Researcher: The target is basic phospholipase A2 CM-II from Naja mossambica.

Target sequence: NLYQFKNMIHCTVPSRPWWHFADYGCYCGRGGKGTAVDDLDRCCQVHDNCYGEAEKLGCWPYLTLYKYECSQGKLTCSGGNNKCAAAVCNCDLVAANCFAGARYIDANYNINLKERCQ

Starting nanobody sequence: QVQLVESGGGMVQPGGSLRLSCAASGFTENLLVMSWVRRAPGKGPEWVSTIIILVGKISYADSVKGRFTISRDNAKNTLYLQMNSLKPEDTALYYCATLTVFDDKYYIHWGQGTQVTVSS

Predicted complex (target, then binder):
């Protein structure tokens, strides 16, 4: 669920508060259309698409409880997850790791979605 | 700790409109997500729409896109679902659900549901 995703981000990117990823570019947090503005925004675009695929399977990405572990910055989806939990856990895991490898550009935080994300 | 009360259901003809409300009360400061979920007769629950409270990001099931609009009144902690162009297959008990965080734990709360019936 969304609380678990927040904690995954904290696991892989402990140097930034999670809300820095909640209003970034065209896809992180708000939006969901237009051309991604950078690599971090592309991480979010892939994550949005991943949630879209899970929703088509009848899963509820924002509320689904899954089993995962964070150990010394290493993030894993545990065994024993059912079909929806496994799908959503993987979406979140990939995104949290993607965020860790992407450059954060302050100018892309809180952009004008109407002007920039059409 | 959080209580949810849905209202606004009723009977309507195909093509009609209804507006559902979900009033949240209790300890609401840590609401992360509010969602609409529906259960049609003889079927399992189906997710309808979600709003992420902090950022206002909105998502819809494919079956309702373009017809349903989720919104929230922040001052009243009330979630709305505007349902237009209603079809018989929209007939269901509609529930409000929330994800909250308290004391480093999360909780999912459900309302009692409000009935929507679409028929001639």
């Amino acid at each position: 669920n969304l609380y678990q995703f927040k904690n995954m981000i904290h696991c892989t990117v402990p140097s930034r508060p999670w809300w820095h990823f909640a209003d970034y570019g065209c896809y992180c947090g708000r939006g969901g259309k237009g051309t991604a503005v950078d690599d971090l925004d592309r991480c979010c675009q892939v994550h949005d698409n991943c949630y879209g695929e899970a929703e088509k399977l009848g899963c509820w990405p924002y509320l689904t409880l899954y089993k995962y572990e964070c150990s010394q910055g290493k993030l894993t989806c545990s065994g024993g997850n059912n079909k929806c939990a496994a799908a959503v856990c993987n979406c979140d895991l990939v995104a949290a790791n993607c965020f860790a490898g992407a450059r954060y550009i302050d100018a892309n935080y809180n952009i004008n979605l109407k002007e920039r994300c059409q | 700790q959080v209580q949810l009360v849905e209202s606004g259901g009723g009977m309507v003809q195909p093509g009609g409109s209804l507006r559902l409300s979900c009033a949240a009360s209790g300890f609401t400061e840590n609401l992360l997500v509010m969602s609409w979920v529906r259960r049609a007769p003889g079927k399992g629950p189906e997710w309808v729409s979600t709003i992420i409270i902090l950022v206002g990001k909105i998502s819809y099931a494919d079956s309702v896109k373009g017809r349903f609009t989720i919104s929230r009144d922040n001052a009243k902690n009330t979630l709305y679902l505007q349902m237009n162009s209603l079809k018989p297959e929209d007939t269901a008990l509609y529930y409000c659900a929330t994800l909250t965080v308290f004391d480093d734990k999360y909780y999912i709360h459900w309302g009692q549901g409000t009935q929507v019936t679409v028929s001639s």

Modeller: All structures and binding effects here are computed predictions, not experimental measurements.

Researcher: The first candidate changes Y to W at position 106, numbering sequentially along the chain. In the binder's CDR3 loop, Y106 rests against target Y3 and L65. What happens?

Modeller: The modelled interaction is about the same, so the starting design remains the parent sequence. W106 reaches the same partners, suggesting that the larger ring adds little. Binder K57 loses contact with target G29.

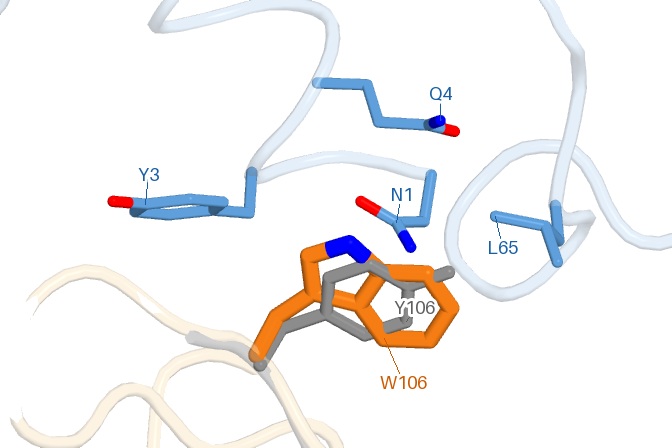
Y to W at position 106, with the old side chain gray, the new one orange, and target N1, Y3, Q4 and L65 blue. In every panel, a dashed line is a polar contact in that particular model; only those that persist from model to model count as bonds in the text.

Researcher: And Y to S at position 106, replacing that same ring?

Modeller: The modelled interaction gets stronger, and this becomes the parent sequence. S106 gives up target L65, keeps Y3 and hydrogen-bonds to N1, while binder I108 gains contact with target L63. The small hydroxyl side chain may suit the target's polar N-terminus and let the loop settle.

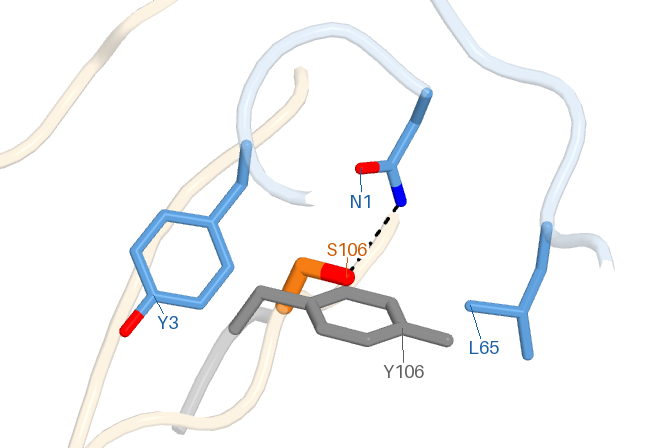
Y to S at position 106, with target N1, Y3 and L65.

Researcher: In CDR1, V33 sits against target L2, Y62 and L63. What about V to W at position 33?

Modeller: The modelled interaction becomes much weaker, so valine stays. No reliable binding arrangement emerges, leaving the new contacts unknown. Tryptophan is probably too large for the space.

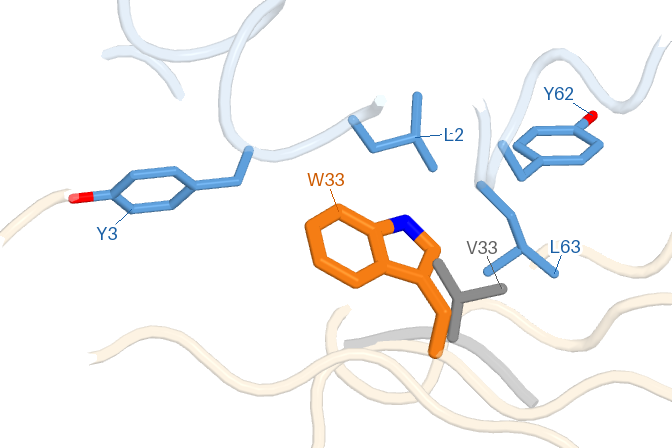
V to W at position 33, with target L2, Y3, Y62 and L63.

Researcher: What does I to V at position 52 do? This CDR2 isoleucine touches target L2 and Y62.

Modeller: It strengthens the modelled interaction and is carried forward. V52 keeps target Y62 but loses L2 in this prediction. A shorter hydrophobic side chain may fit more comfortably, though the contacts alone don't explain the gain.

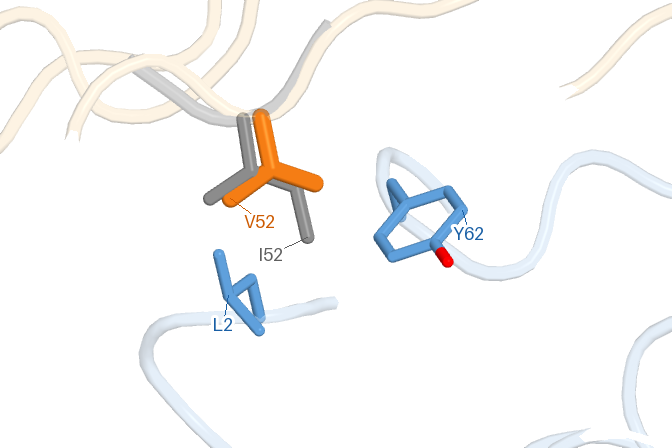
I to V at position 52, with target L2 and Y62.

Researcher: Back at the valine beside target L2, Y62 and L63, how does V to T at position 33 fare?

Modeller: The modelled interaction gets weaker, and the substitution is dropped. T33 only grazes those residues, although binder K57 gains contact with target G29, and binder S59 meets target Y62 and hydrogen-bonds to it. Threonine is about valine's size, so putting a hydroxyl in a hydrophobic spot is the likely cost.

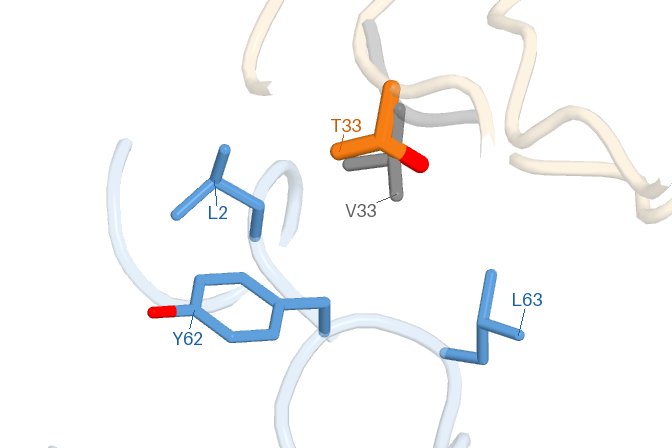
V to T at position 33, with target L2, Y62 and L63.

Researcher: Its CDR1 neighbour L32 leans on target Y3. What follows from L to K at position 32?

Modeller: The modelled interaction holds level, and leucine stays. K32 finds no steady partner, and binder V33 loses target L63. Meanwhile, binder S59 hydrogen-bonds to target E55 and binder L99 reaches target Y3, perhaps offsetting the losses.

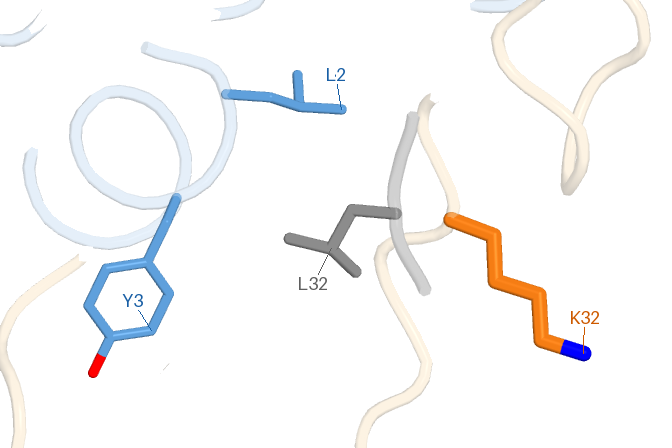
L to K at position 32, with target L2 and Y3.

Researcher: And L to I at position 32, also replacing the leucine on target Y3?

Modeller: There is little change in the modelled interaction, so the parent sequence stands. I32 touches target L2 and Y3, but binder V33 loses target Y62 and L63. The packing seems to be redistributed without improving.

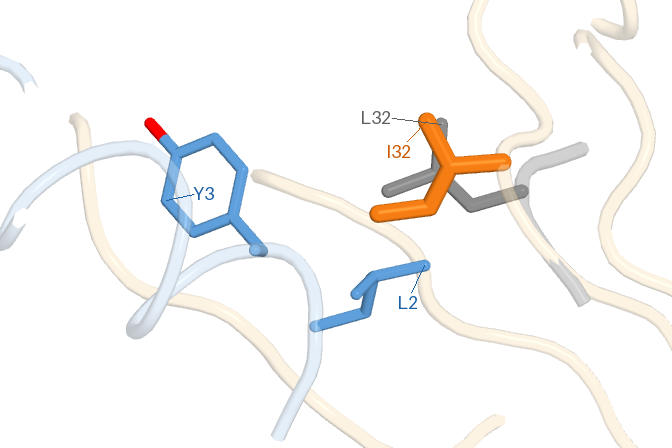
L to I at position 32, with target L2 and Y3.

Researcher: In CDR2, V55 contacts target A22. What comes of V to T at position 55?

Modeller: A stronger modelled interaction, so T55 joins S106 and V52 in the parent sequence. It lies against target A22 and G29 and hydrogen-bonds to the G29 backbone. Threonine probably helps by keeping valine's branched shape while offering a hydroxyl to an accessible backbone group.

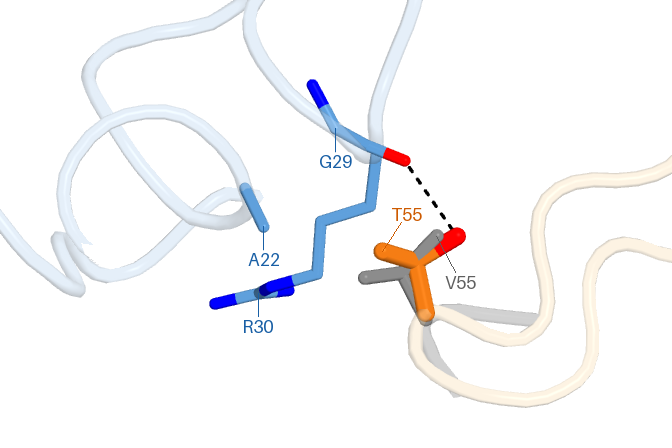
V to T at position 55, with target A22, G29 and R30.

Researcher: How about V to A at position 33, shortening the side chain that meets target L2, Y62 and L63?

Modeller: That weakens the modelled interaction, and valine is retained. A33 merely brushes target L2. Binder K57 and S59 gain the same contacts as in the T33 candidate, again apparently without making up the loss. Alanine is probably too small to fill this hydrophobic space.

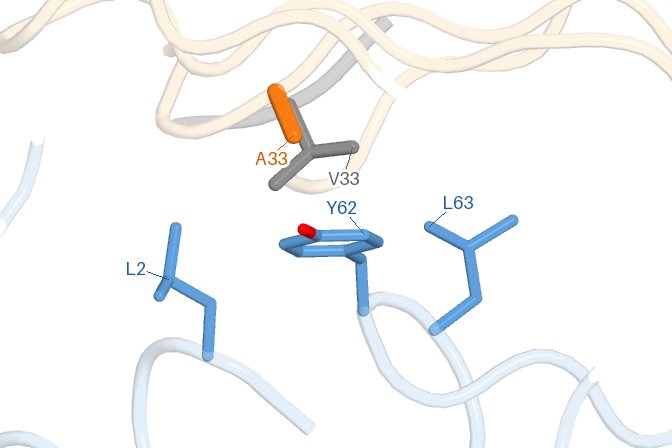
V to A at position 33, with target L2, Y62 and L63.

Researcher: Binder S106 hydrogen-bonds to target N1 and touches Y3. What happens with S to V at position 106?

Modeller: The modelled interaction is essentially unchanged, so serine stays. V106 lacks the hydrogen bond but contacts target N1, Y3 and L65. Binder S35 and L99 gain target L63, and binder S59 hydrogen-bonds to target Y62, while binder V33 loses target L2 and binder I108 loses target L63. These exchanges may cancel, suggesting that the bond to N1 is replaceable.

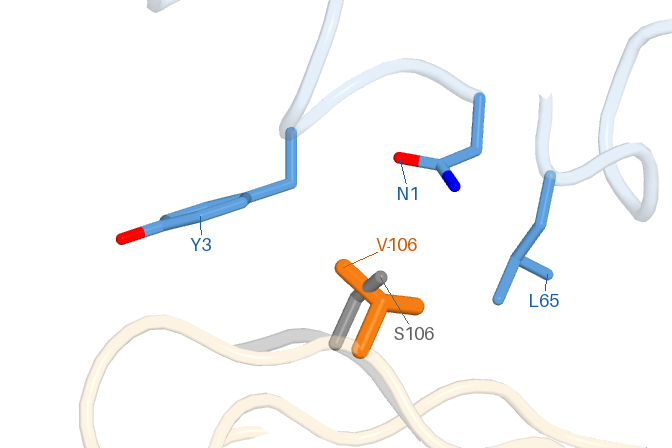
S to V at position 106, with target N1, Y3 and L65.

Researcher: I58 in CDR2 has no steady target partner. What about I to T at position 58?

Modeller: The modelled interaction stays much as it is, as does the parent sequence. T58 makes no lasting contact either, which probably explains the indifference.

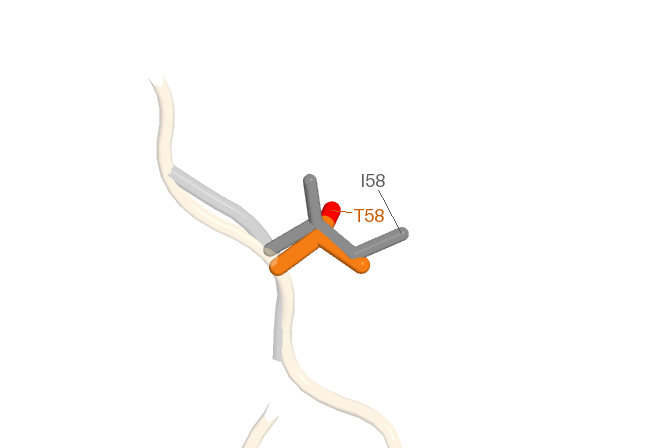
I to T at position 58, with no target residue near enough to draw.

Researcher: What does L to S at position 32 do, given the leucine's contact with target Y3?

Modeller: It leaves the modelled interaction about even and is not kept. S32 just skims target L2. Binder V52, which touches target L2 again in the current parent sequence, loses that contact. With lysine, isoleucine and serine all tolerated, position 32 seems to contribute little.

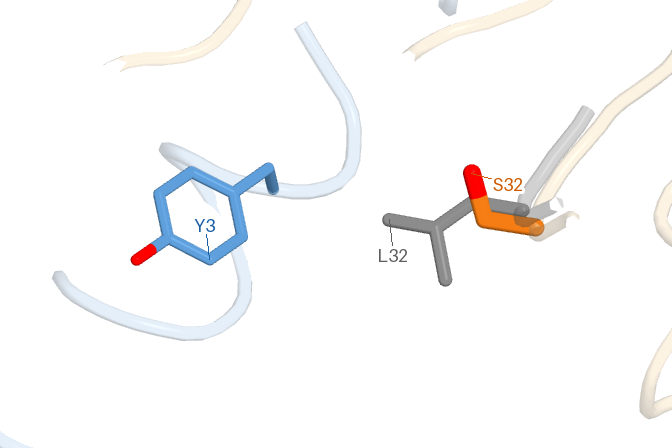
L to S at position 32, with target Y3.

Researcher: In CDR3, L99 lies against target N1 and L2. How does L to Q at position 99 turn out?

Modeller: The modelled interaction gets far weaker, so leucine remains. Q99 keeps target N1 but trades L2 for L63, and binder S59 gains a hydrogen bond to target Y62. The likely penalty is losing hydrophobic contact with L2 while partly burying an amide without a hydrogen-bond partner on the target.

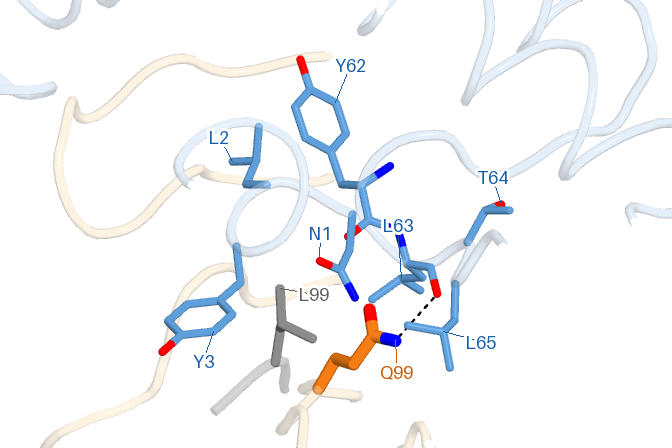
L to Q at position 99, with target residues including N1, L2 and L63.

Researcher: D104, also in CDR3, makes a backbone hydrogen bond to target Y3. What about D to Y at position 104?

Modeller: The modelled interaction hardly shifts, and aspartate stays. Y104 has only glancing contact with target Y3, and the hydrogen bond disappears. That bond may be worth little here.

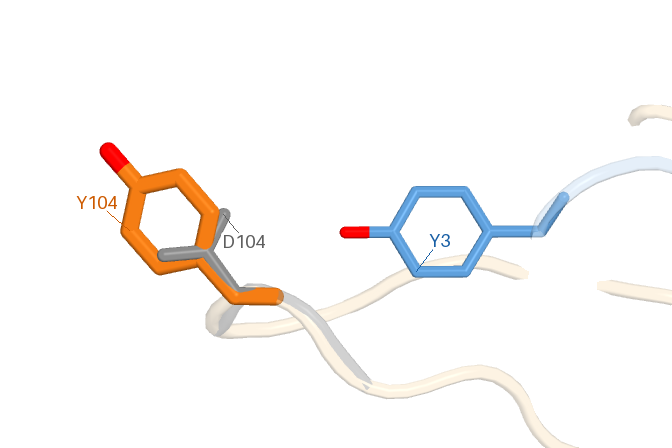
D to Y at position 104, with target Y3.

Researcher: Next along the loop, K105 only brushes target Y3. And K to Y at position 105?

Modeller: This candidate's modelled interaction is comparable, so the parent sequence is unchanged. Y105 touches target Y3 just as lightly, suggesting that neither side chain engages enough to matter.

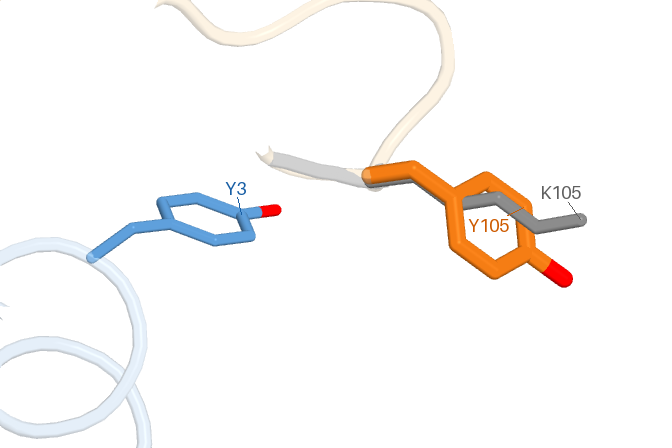
K to Y at position 105, with target Y3.

Researcher: In CDR2, S59 lightly touches target E55 and Y62. What is the effect of S to Y at position 59?

Modeller: The modelled interaction is much weaker, and serine is kept. Y59 presses against target Y62 and binder K57 gains target G29, but binder T55 loses its hydrogen bond to the G29 backbone. The bulky ring may displace CDR2, though that lost bond alone may not explain so large a drop.

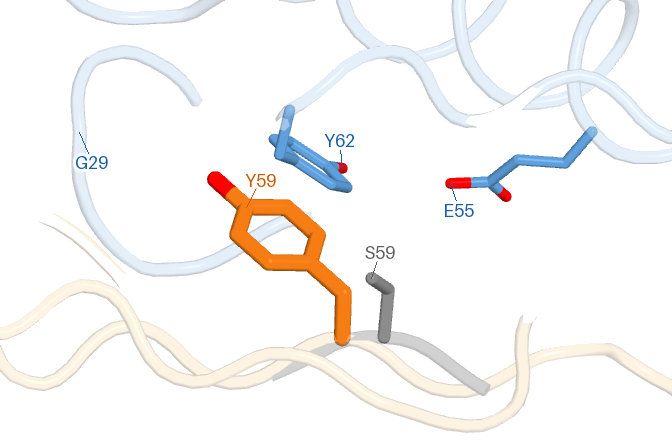
S to Y at position 59, with target G29, E55 and Y62.

Researcher: Which candidate is best overall?

Modeller: The one combining Y to S at position 106, I to V at position 52 and V to T at position 55. Its modelled interaction is far stronger than the starting design's, and its interface is predicted with confidence.

Final sequence: QVQLVESGGGMVQPGGSLRLSCAASGFTENLLVMSWVRRAPGKGPEWVSTIVILTGKISYADSVKGRFTISRDNAKNTLYLQMNSLKPEDTALYYCATLTVFDDKSYIHWGQGTQVTVSS

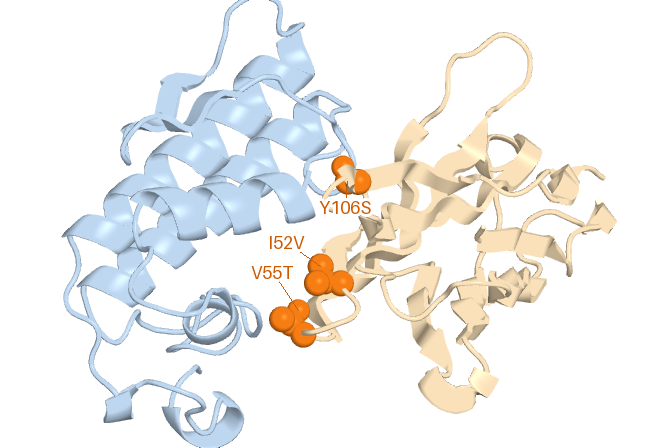
The whole final complex, with the target pale blue, the binder pale orange and the side chains that differ from the start as orange spheres.

Researcher: What does this target want from a binder?

Modeller: The predictions favor closely fitted hydrophobic side chains against target L2, Y62 and L63: valine at binder positions 33 and 52, and leucine at 99. Around them, they favor small hydroxyl side chains, with T55 bonding to the target's G29 backbone and S106 to target N1, although valine does about as well at 106.

The predicted interface also places binder framework residues V37, P45, W47 and W110 against target W60, binder L54 against target W18, and binder K57 in a salt bridge with target D48. No substitution tests their importance.

The predictions argue against tryptophan, alanine or threonine at binder position 33, glutamine at 99, tyrosine at 59 and large aromatic rings at 106. Positions 32, 58, 104 and 105 tolerate the substitutions tried, with no predicted gain.